Designing a minibinder against a dinitrogenase iron-molybdenum cofactor biosynthesis protein

The target is a bacterial dinitrogenase iron-molybdenum cofactor biosynthesis protein.

Target sequence: MKPKILIPLYGSQVAPRFDLSTEVIVVNLGETLPGKREKILVLPHASPDELCRLILTEKVDVVICGGIEEEYFQYLSWKRVQVIDSVIGSSKSAIQHYRNGKLLAGAILPANTID

Starting binder sequence: MRSSRELREFIRSLRRRVRREKRRVRRRGGLSESEIARRVFRGVQSELFGEEGFSFEAWLEILDAFAEEIRR

In silico complex, binder last:
């Protein structure tokens, strides 16, 4: 089964801070149609509580993020959402490394991957 | 909005904290490079949560500085 991933964004990068992100990308790795594989969701303001609710309502399996406060890390873990935190680099690189089974918490990835 | 001087000072302070934290984390031994990076990141993330008025480009520089210190 292919997981659904959420990445809080800061431009093209994994957001440095989970708590301040207002834009996320949701990637459904089980979807093969290009127009349905990814979507961008926007919150009206930064709210880690609302972001956690969004993660649950979208049925996200894995969160890939930068800095995250312990209370939200533990909450998502308790809800059986895997959190791969402390990631630095572009969201594109993070997705690629995850697909290849090579993304670990603390990964430092290329900031701009030009393909 | 933070000035270029303020950004350089922030990065200098961050580099010192990262080096200190890296020494502390490495004393444990047996950790992979990614686990060292994760623990160091978590040890200094209060600086990142300090609600600084840095631009997107400044944050890229801050993260590059962190990455450089981890790789040393």
């Amino acid at each position: 089964m292919k997981p659904k991933i959420l990445i809080p964004l800061y431009g093209s990068q994994v957001a440095p801070r989970f708590d301040l992100s207002t834009e996320v990308i949701v990637v459904n790795l089980g979807e093969t149609l290009p127009g349905k594989r990814e979507k961008i969701l926007v919150l009206p303001h930064a709210s880690p509580d609302e972001l956690c609710r969004l993660i649950l309502t979208e049925k996200v399996d894995v969160v890939i993020c930068g800095g995250i406060e312990e209370e939200y890390f533990q909450y998502l873990s308790w809800k059986r959402v895997q959190v791969i935190d402390s990631v630095i680099g572009s969201s594109k690189s993070a997705i690629q490394h995850y697909r290849n089974g090579k993304l670990l918490a603390g990964a430092i990835l290329p900031a701009n991957t030009i393909d | 909005m933070r000035s270029s001087r303020e950004l350089r000072e922030f990065i200098r302070s961050l580099r010192r904290r990262v080096r200190r934290e890296k020494r502390r984390v490495r004393r444990r031994g047996g950790l992979s490079e990614s686990e060292i990076a994760r623990r160091v990141f978590r040890g200094v993330q209060s600086e990142l949560f300090g609600e600084e008025g840095f631009s997107f480009e400044a944050w890229l520089e801050i993260l590059d500085a962190f990455a450089e210190e981890i790789r040393r």

Every structure and outcome here comes from a model's predictions, and none has been tested in the lab.

What does A67Q do in the binder's third helix? The mutation is predicted to be damaging. Glutamine rests against target I108 just as alanine does, but nearby, binder W59 lets go of target Y10 and P16, and binder L63 loses target I88. Some contacts form elsewhere, yet the longer, polar side chain seems to unsettle the way this helix lies.

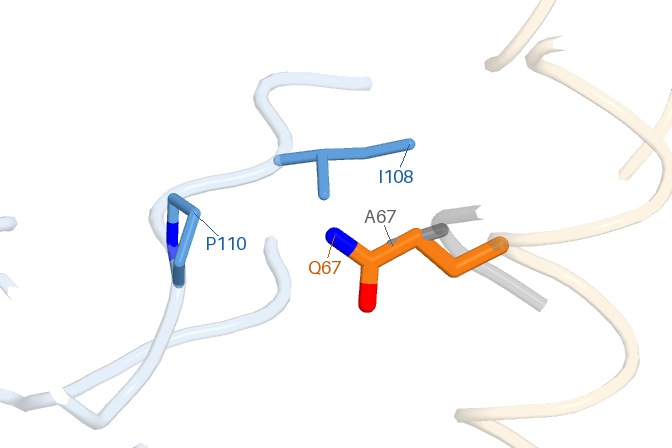
A67Q beside target I108 and P110, with the old side chain in gray, the new one in orange and the target's residues in blue. These views use one predicted model apiece and draw its polar contacts as dashes; the text follows the consensus of the predictions, so the two can differ.

How does A37L fare in the second helix? Computed binding goes down sharply. Alanine sits against target G106, and leucine keeps that contact while reaching target I108 as well. Binder R38 gains a salt bridge to target D85, and binder W59 loses target Y10. The contacts alone don't explain so large a drop, though leucine may be too bulky this close to the target's backbone.

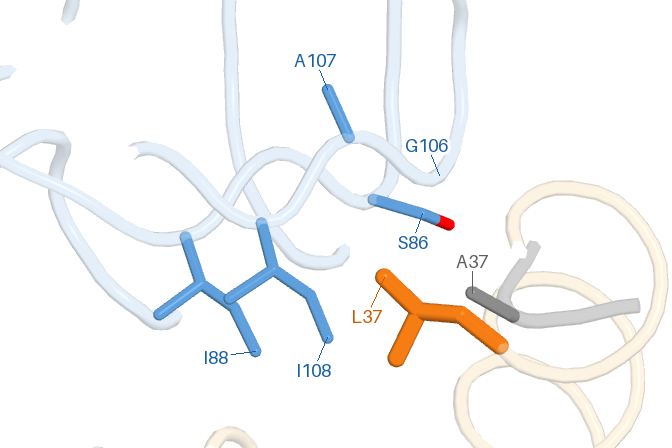
A37L with target S86, I88, G106, A107 and I108.

What about A37S at the same position? This step is predicted to be advantageous. Serine still nestles against target G106 and adds a hydrogen bond to its backbone. Glycine has no side chain to shield its backbone, so a small hydroxyl group is a plausible partner, supplying a bond with little extra bulk. A37S becomes part of the parent sequence, the best design so far and the base for the next mutation.

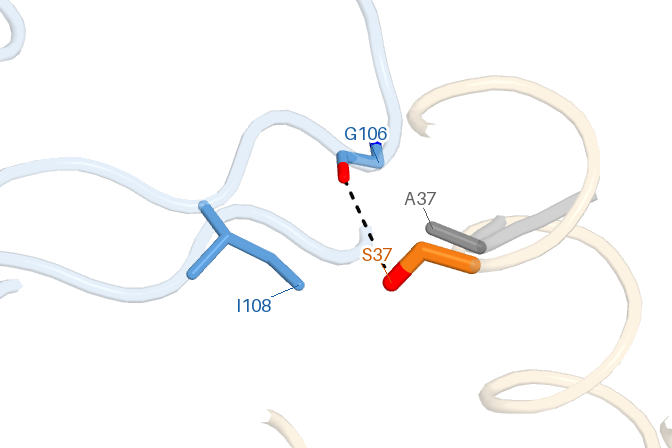
A37S next to target G106 and I108.

What happens with R42Y, further along the second helix? Computed binding goes down. In the parent sequence, arginine forms a salt bridge with target D85 and leans on target F73. Tyrosine offers D85 a hydrogen bond, but it has no positive charge and gives up F73. Binder R38 now pairs with D85, apparently without making up the loss.

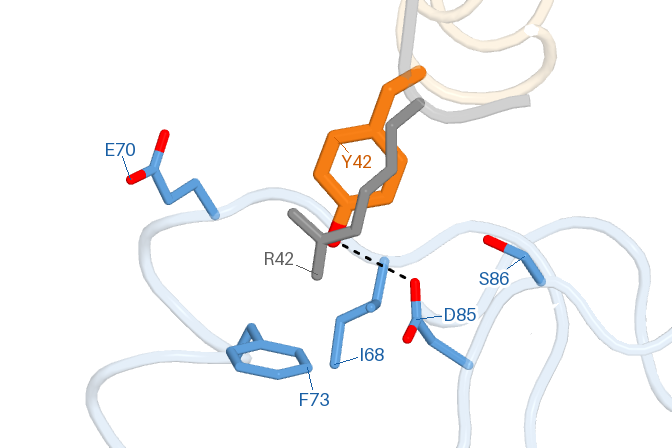
R42Y among target I68, E70, F73, D85 and S86.

How does R42M compare with the parent sequence? It is predicted to be damaging. Methionine is long and flexible like arginine, but it only grazes target S86, leaving both D85 and F73 behind. Binder R38 again forms a salt bridge with D85. A similar shape does not seem to be enough without the charged tip.

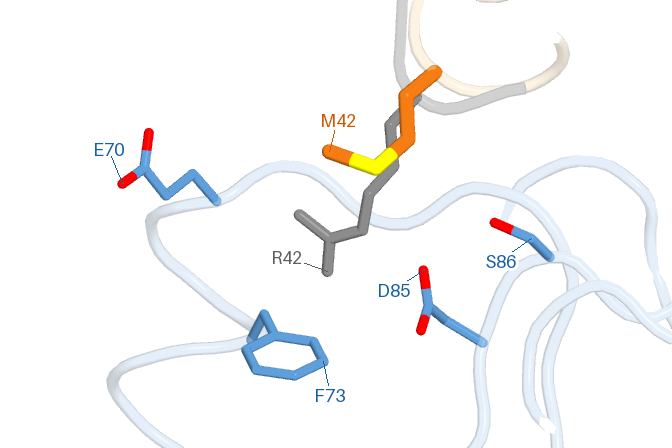
R42M with target E70, F73, D85 and S86.

Back in the third helix, what is the effect of A67Y? The prediction is that it is severely damaging. Where alanine fits against target I108, tyrosine leaves the model unable to place the binder with confidence. There are no reliable new contacts to read, but a large ring may simply find no room here.

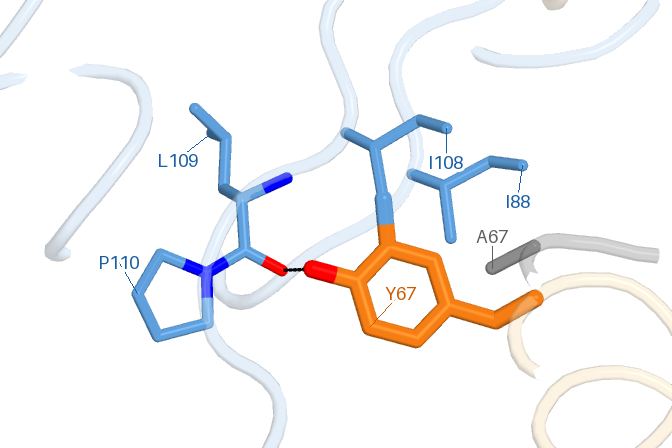
A67Y near target I88, I108, L109 and P110.

What comes of E52Q, in the loop between the second and third helices? The mutation is predicted to be tolerated, with computed binding about level. Glutamate only brushes target L20, and glutamine only brushes target R17. With so little contact either way, the negative charge appears to matter little. The parent sequence keeps E52.

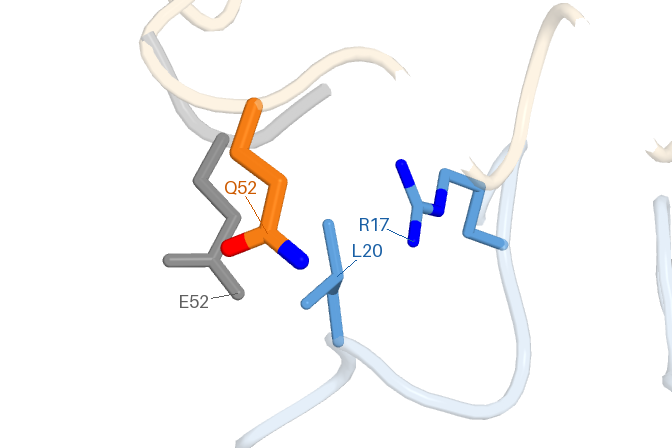
E52Q alongside target R17 and L20.

Where does A67I leave the design? Computed binding goes down. Isoleucine keeps alanine's contact with target I108 and adds target I88, a reasonable chemical match, but binder L60 comes away from target Q13. Glutamine, tyrosine and isoleucine all trail alanine, which suggests that size is the constraint at position 67, whatever the polarity.

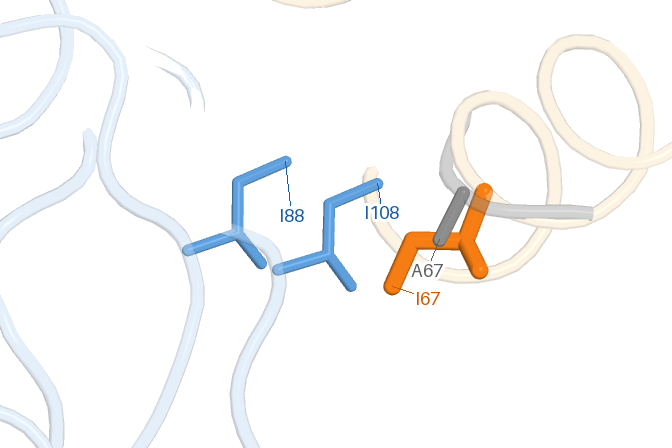
A67I with target I88 and I108.

And F66W, one residue earlier? This step is predicted to be highly damaging. Tryptophan lies against target I88, as phenylalanine does, and finds no new partner, while neighboring binder A67 loses target I108. One reading is that the larger ring props this end of the helix away from the target.

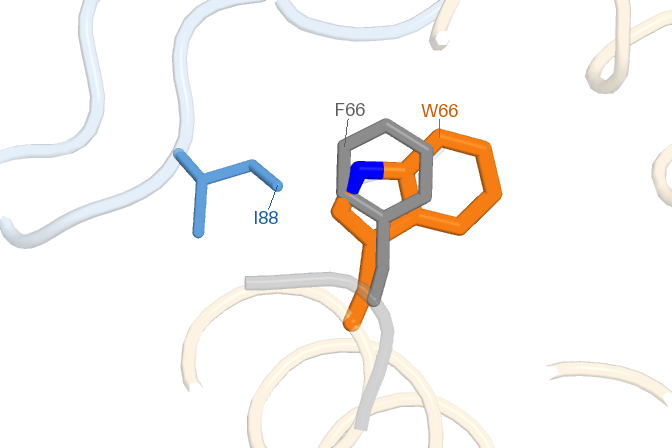
F66W beside target I88.

What does R42W do to the complex? Computed binding goes down steeply. The binder settles into a different pose, with tryptophan against target R17, D19, G67, I68 and E69 in place of arginine's partners, D85 and F73. In the parent sequence that patch belongs to binder F49, so these contacts reflect a rearranged interface and cannot be read as additions to the old one.

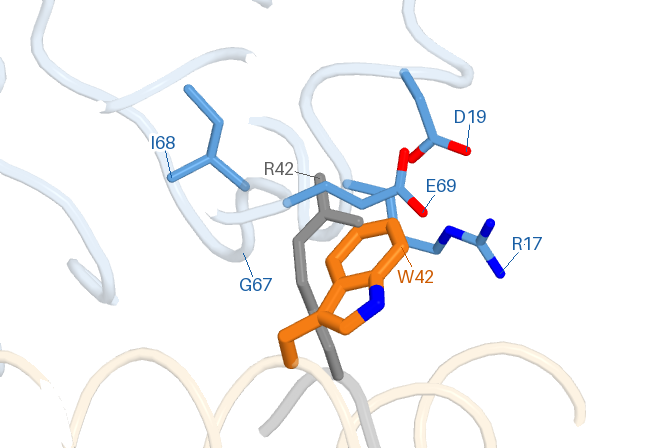
R42W with target R17, D19, G67, I68 and E69, with the old binder overlaid on the new pose.

How about R42L? Leucine is predicted to be damaging here. It hardly reaches target D85 and drops the contact with F73, and binder E51 loses a backbone hydrogen bond to target R17. Once more, binder R38 bridges to D85. Every replacement tried at position 42 is uncharged and falls short, so arginine's own salt bridge probably matters.

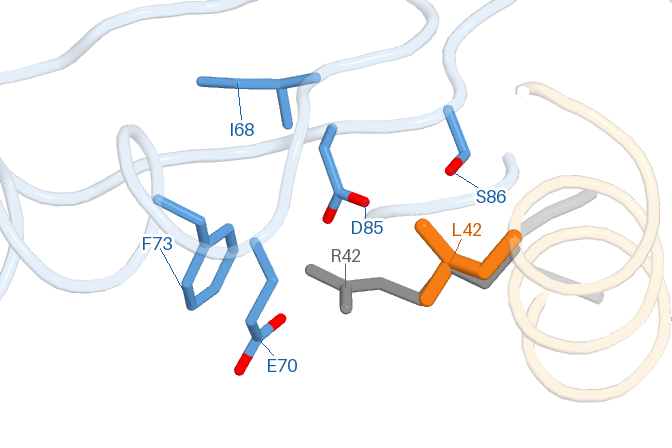
R42L among target I68, E70, F73, D85 and S86.

What follows from F56Q, near the start of the third helix? Computed binding goes up. Phenylalanine rests on target Y10, whereas glutamine touches both Y10 and L20 and forms a hydrogen bond to the backbone of L20. Next door, binder E57 also comes into contact with Y10. A slimmer, polar side chain seems to suit this spot, where backbone is within reach. The parent sequence now carries A37S/F56Q.

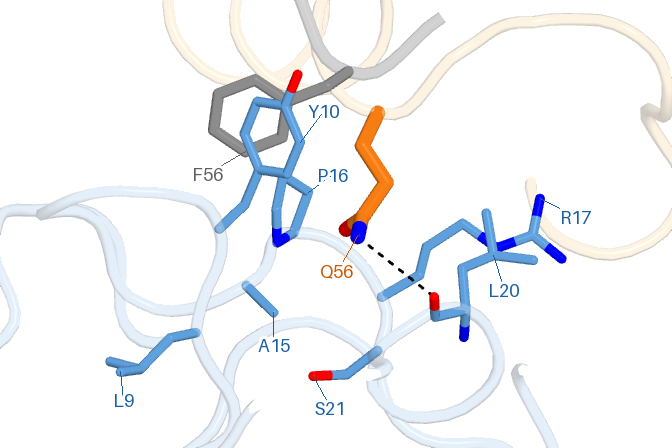
F56Q near target Y10, P16, R17 and L20, with the old binder superimposed on the new pose.

How does the design respond to F49R, at the end of the second helix? The mutation is predicted to be damaging. Phenylalanine spreads across target R17, D19, G67, I68 and E69. Arginine gains a salt bridge with E69 but abandons the rest, and binder E51 loses its backbone hydrogen bond to target R17. The charge pair looks like a poor trade for a ring that covers the whole patch.

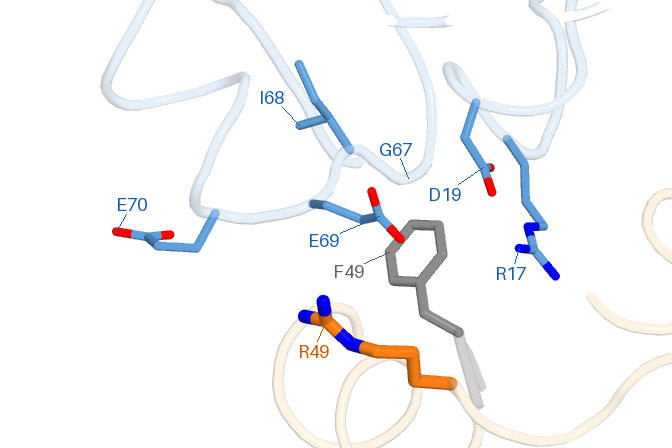
F49R with target R17, D19, G67, I68, E69 and E70.

What does E57D change in the third helix? It is predicted to be advantageous. Glutamate and aspartate both lie against target Y10 and form a hydrogen bond with it, so the contacts don't explain the gain. Perhaps the shorter side chain holds the same bond with less flexibility to give up. The mutation is carried forward, making the parent sequence A37S/F56Q/E57D.

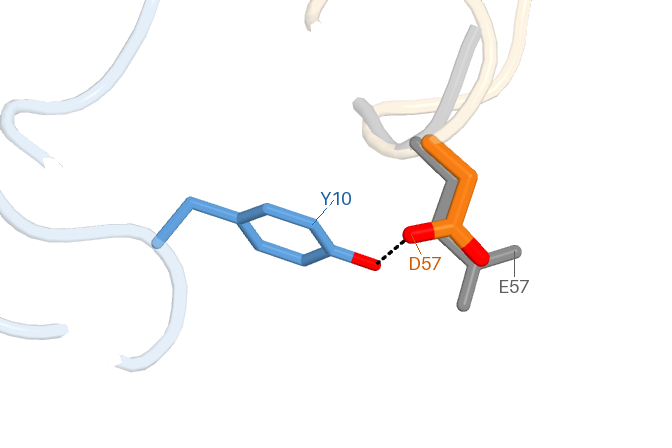
E57D next to target Y10.

A turn further along, what is the result of L60K? Computed binding goes down a long way. Leucine fits against target Y10, Q13 and P16, while lysine makes no lasting contact with the target. The backbone hydrogen bond from binder E51 to target R17 disappears too. The tyrosine and proline rings offer a largely nonpolar surface, which probably favors leucine over a charged group that prefers water.

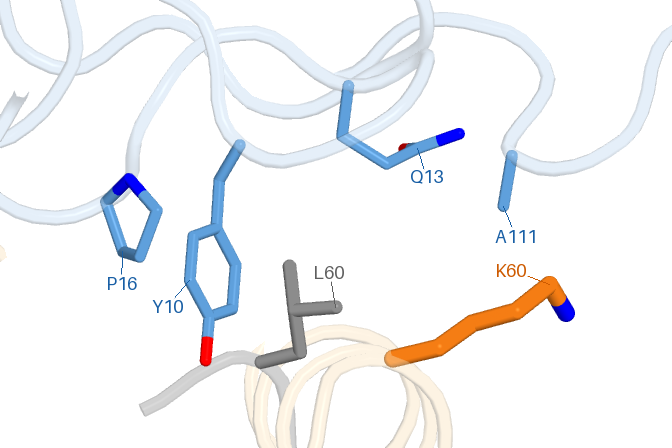
L60K with target Y10, Q13, P16 and A111.

How does L63Y play out in the middle of that helix? The model predicts it to be damaging. Tyrosine retains leucine's contacts with target P16 and I88 and adds a hydrogen bond to the backbone of P16. However, binder F41 loses target I88. The ring may crowd the packing that the binder's two helices share around that residue, at a cost the new bond does not repay.

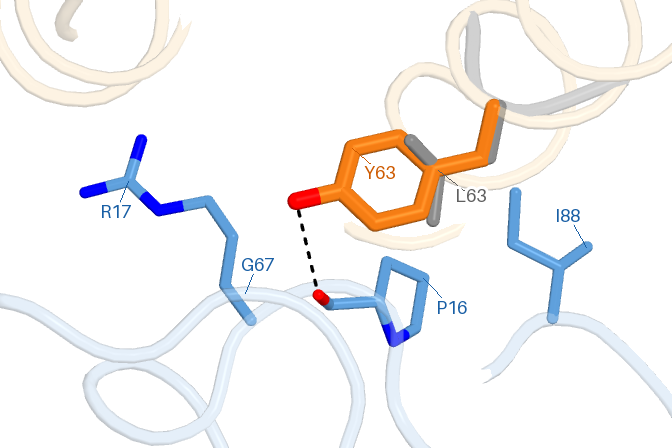
L63Y among target P16, R17, G67 and I88.

What happens when position 56 changes again, with Q56R? Computed binding goes down. In the current parent sequence, glutamine touches target Y10 and L20, though its earlier hydrogen bond to L20 is no longer evident. Arginine keeps only Y10. Phenylalanine also misses L20 and also trails glutamine, so reaching that residue may be what counts.

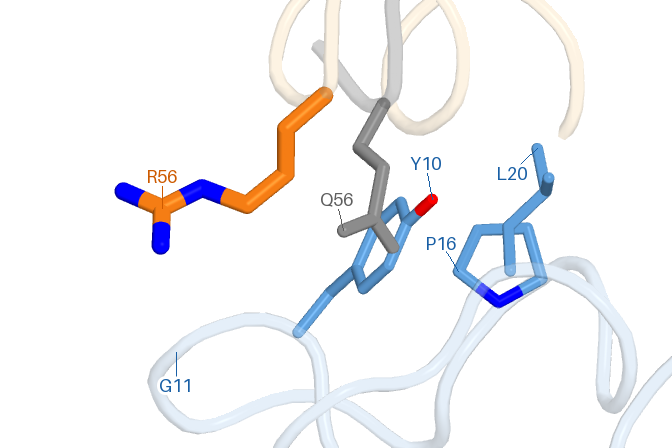
Q56R with target Y10, G11, P16 and L20.

The best design overall is A37S/F56Q/E57D. Its predicted binding is far better than that of the starting binder, and the model is confident about its interface.

Final binder sequence: MRSSRELREFIRSLRRRVRREKRRVRRRGGLSESEISRRVFRGVQSELFGEEGFSQDAWLEILDAFAEEIRR

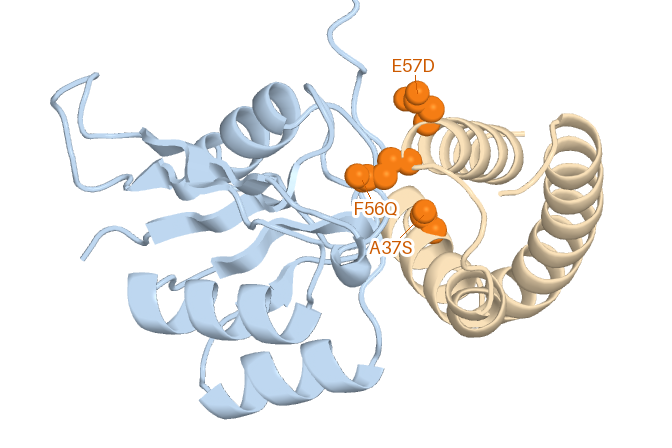
The whole final complex, with the target in pale blue, the binder in pale orange and the side chains that differ from the start as orange spheres.

What does this target want from a binder? The predictions favor a nonpolar core of well-matched sizes. Binder F49 covers the target's R17, D19 and G67 to E69, binder L60 lies on target Y10, Q13 and P16, and binder L63 and F66 meet target I88. Binder F41, W59 and I70 add to this packing, and Q45 and R71 bond to the backbones of target I68 and I108, though none of these positions was varied.

Around that core, the predictions favor specific polar side chains on the binder: a small serine at 37 for the backbone of target G106, arginine at 42 for target D85, glutamine at 56 for target Y10 and L20, and aspartate at 57 for target Y10. Binder position 52 accepts either glutamate or glutamine.

They disfavor enlarging binder A67, putting leucine at 37 or bigger rings at 63 and 66, removing the charge at 42, and placing positively charged residues at 49, 56 or 60. In these models, a new contact tends to be worth having only when the surrounding packing stays in place.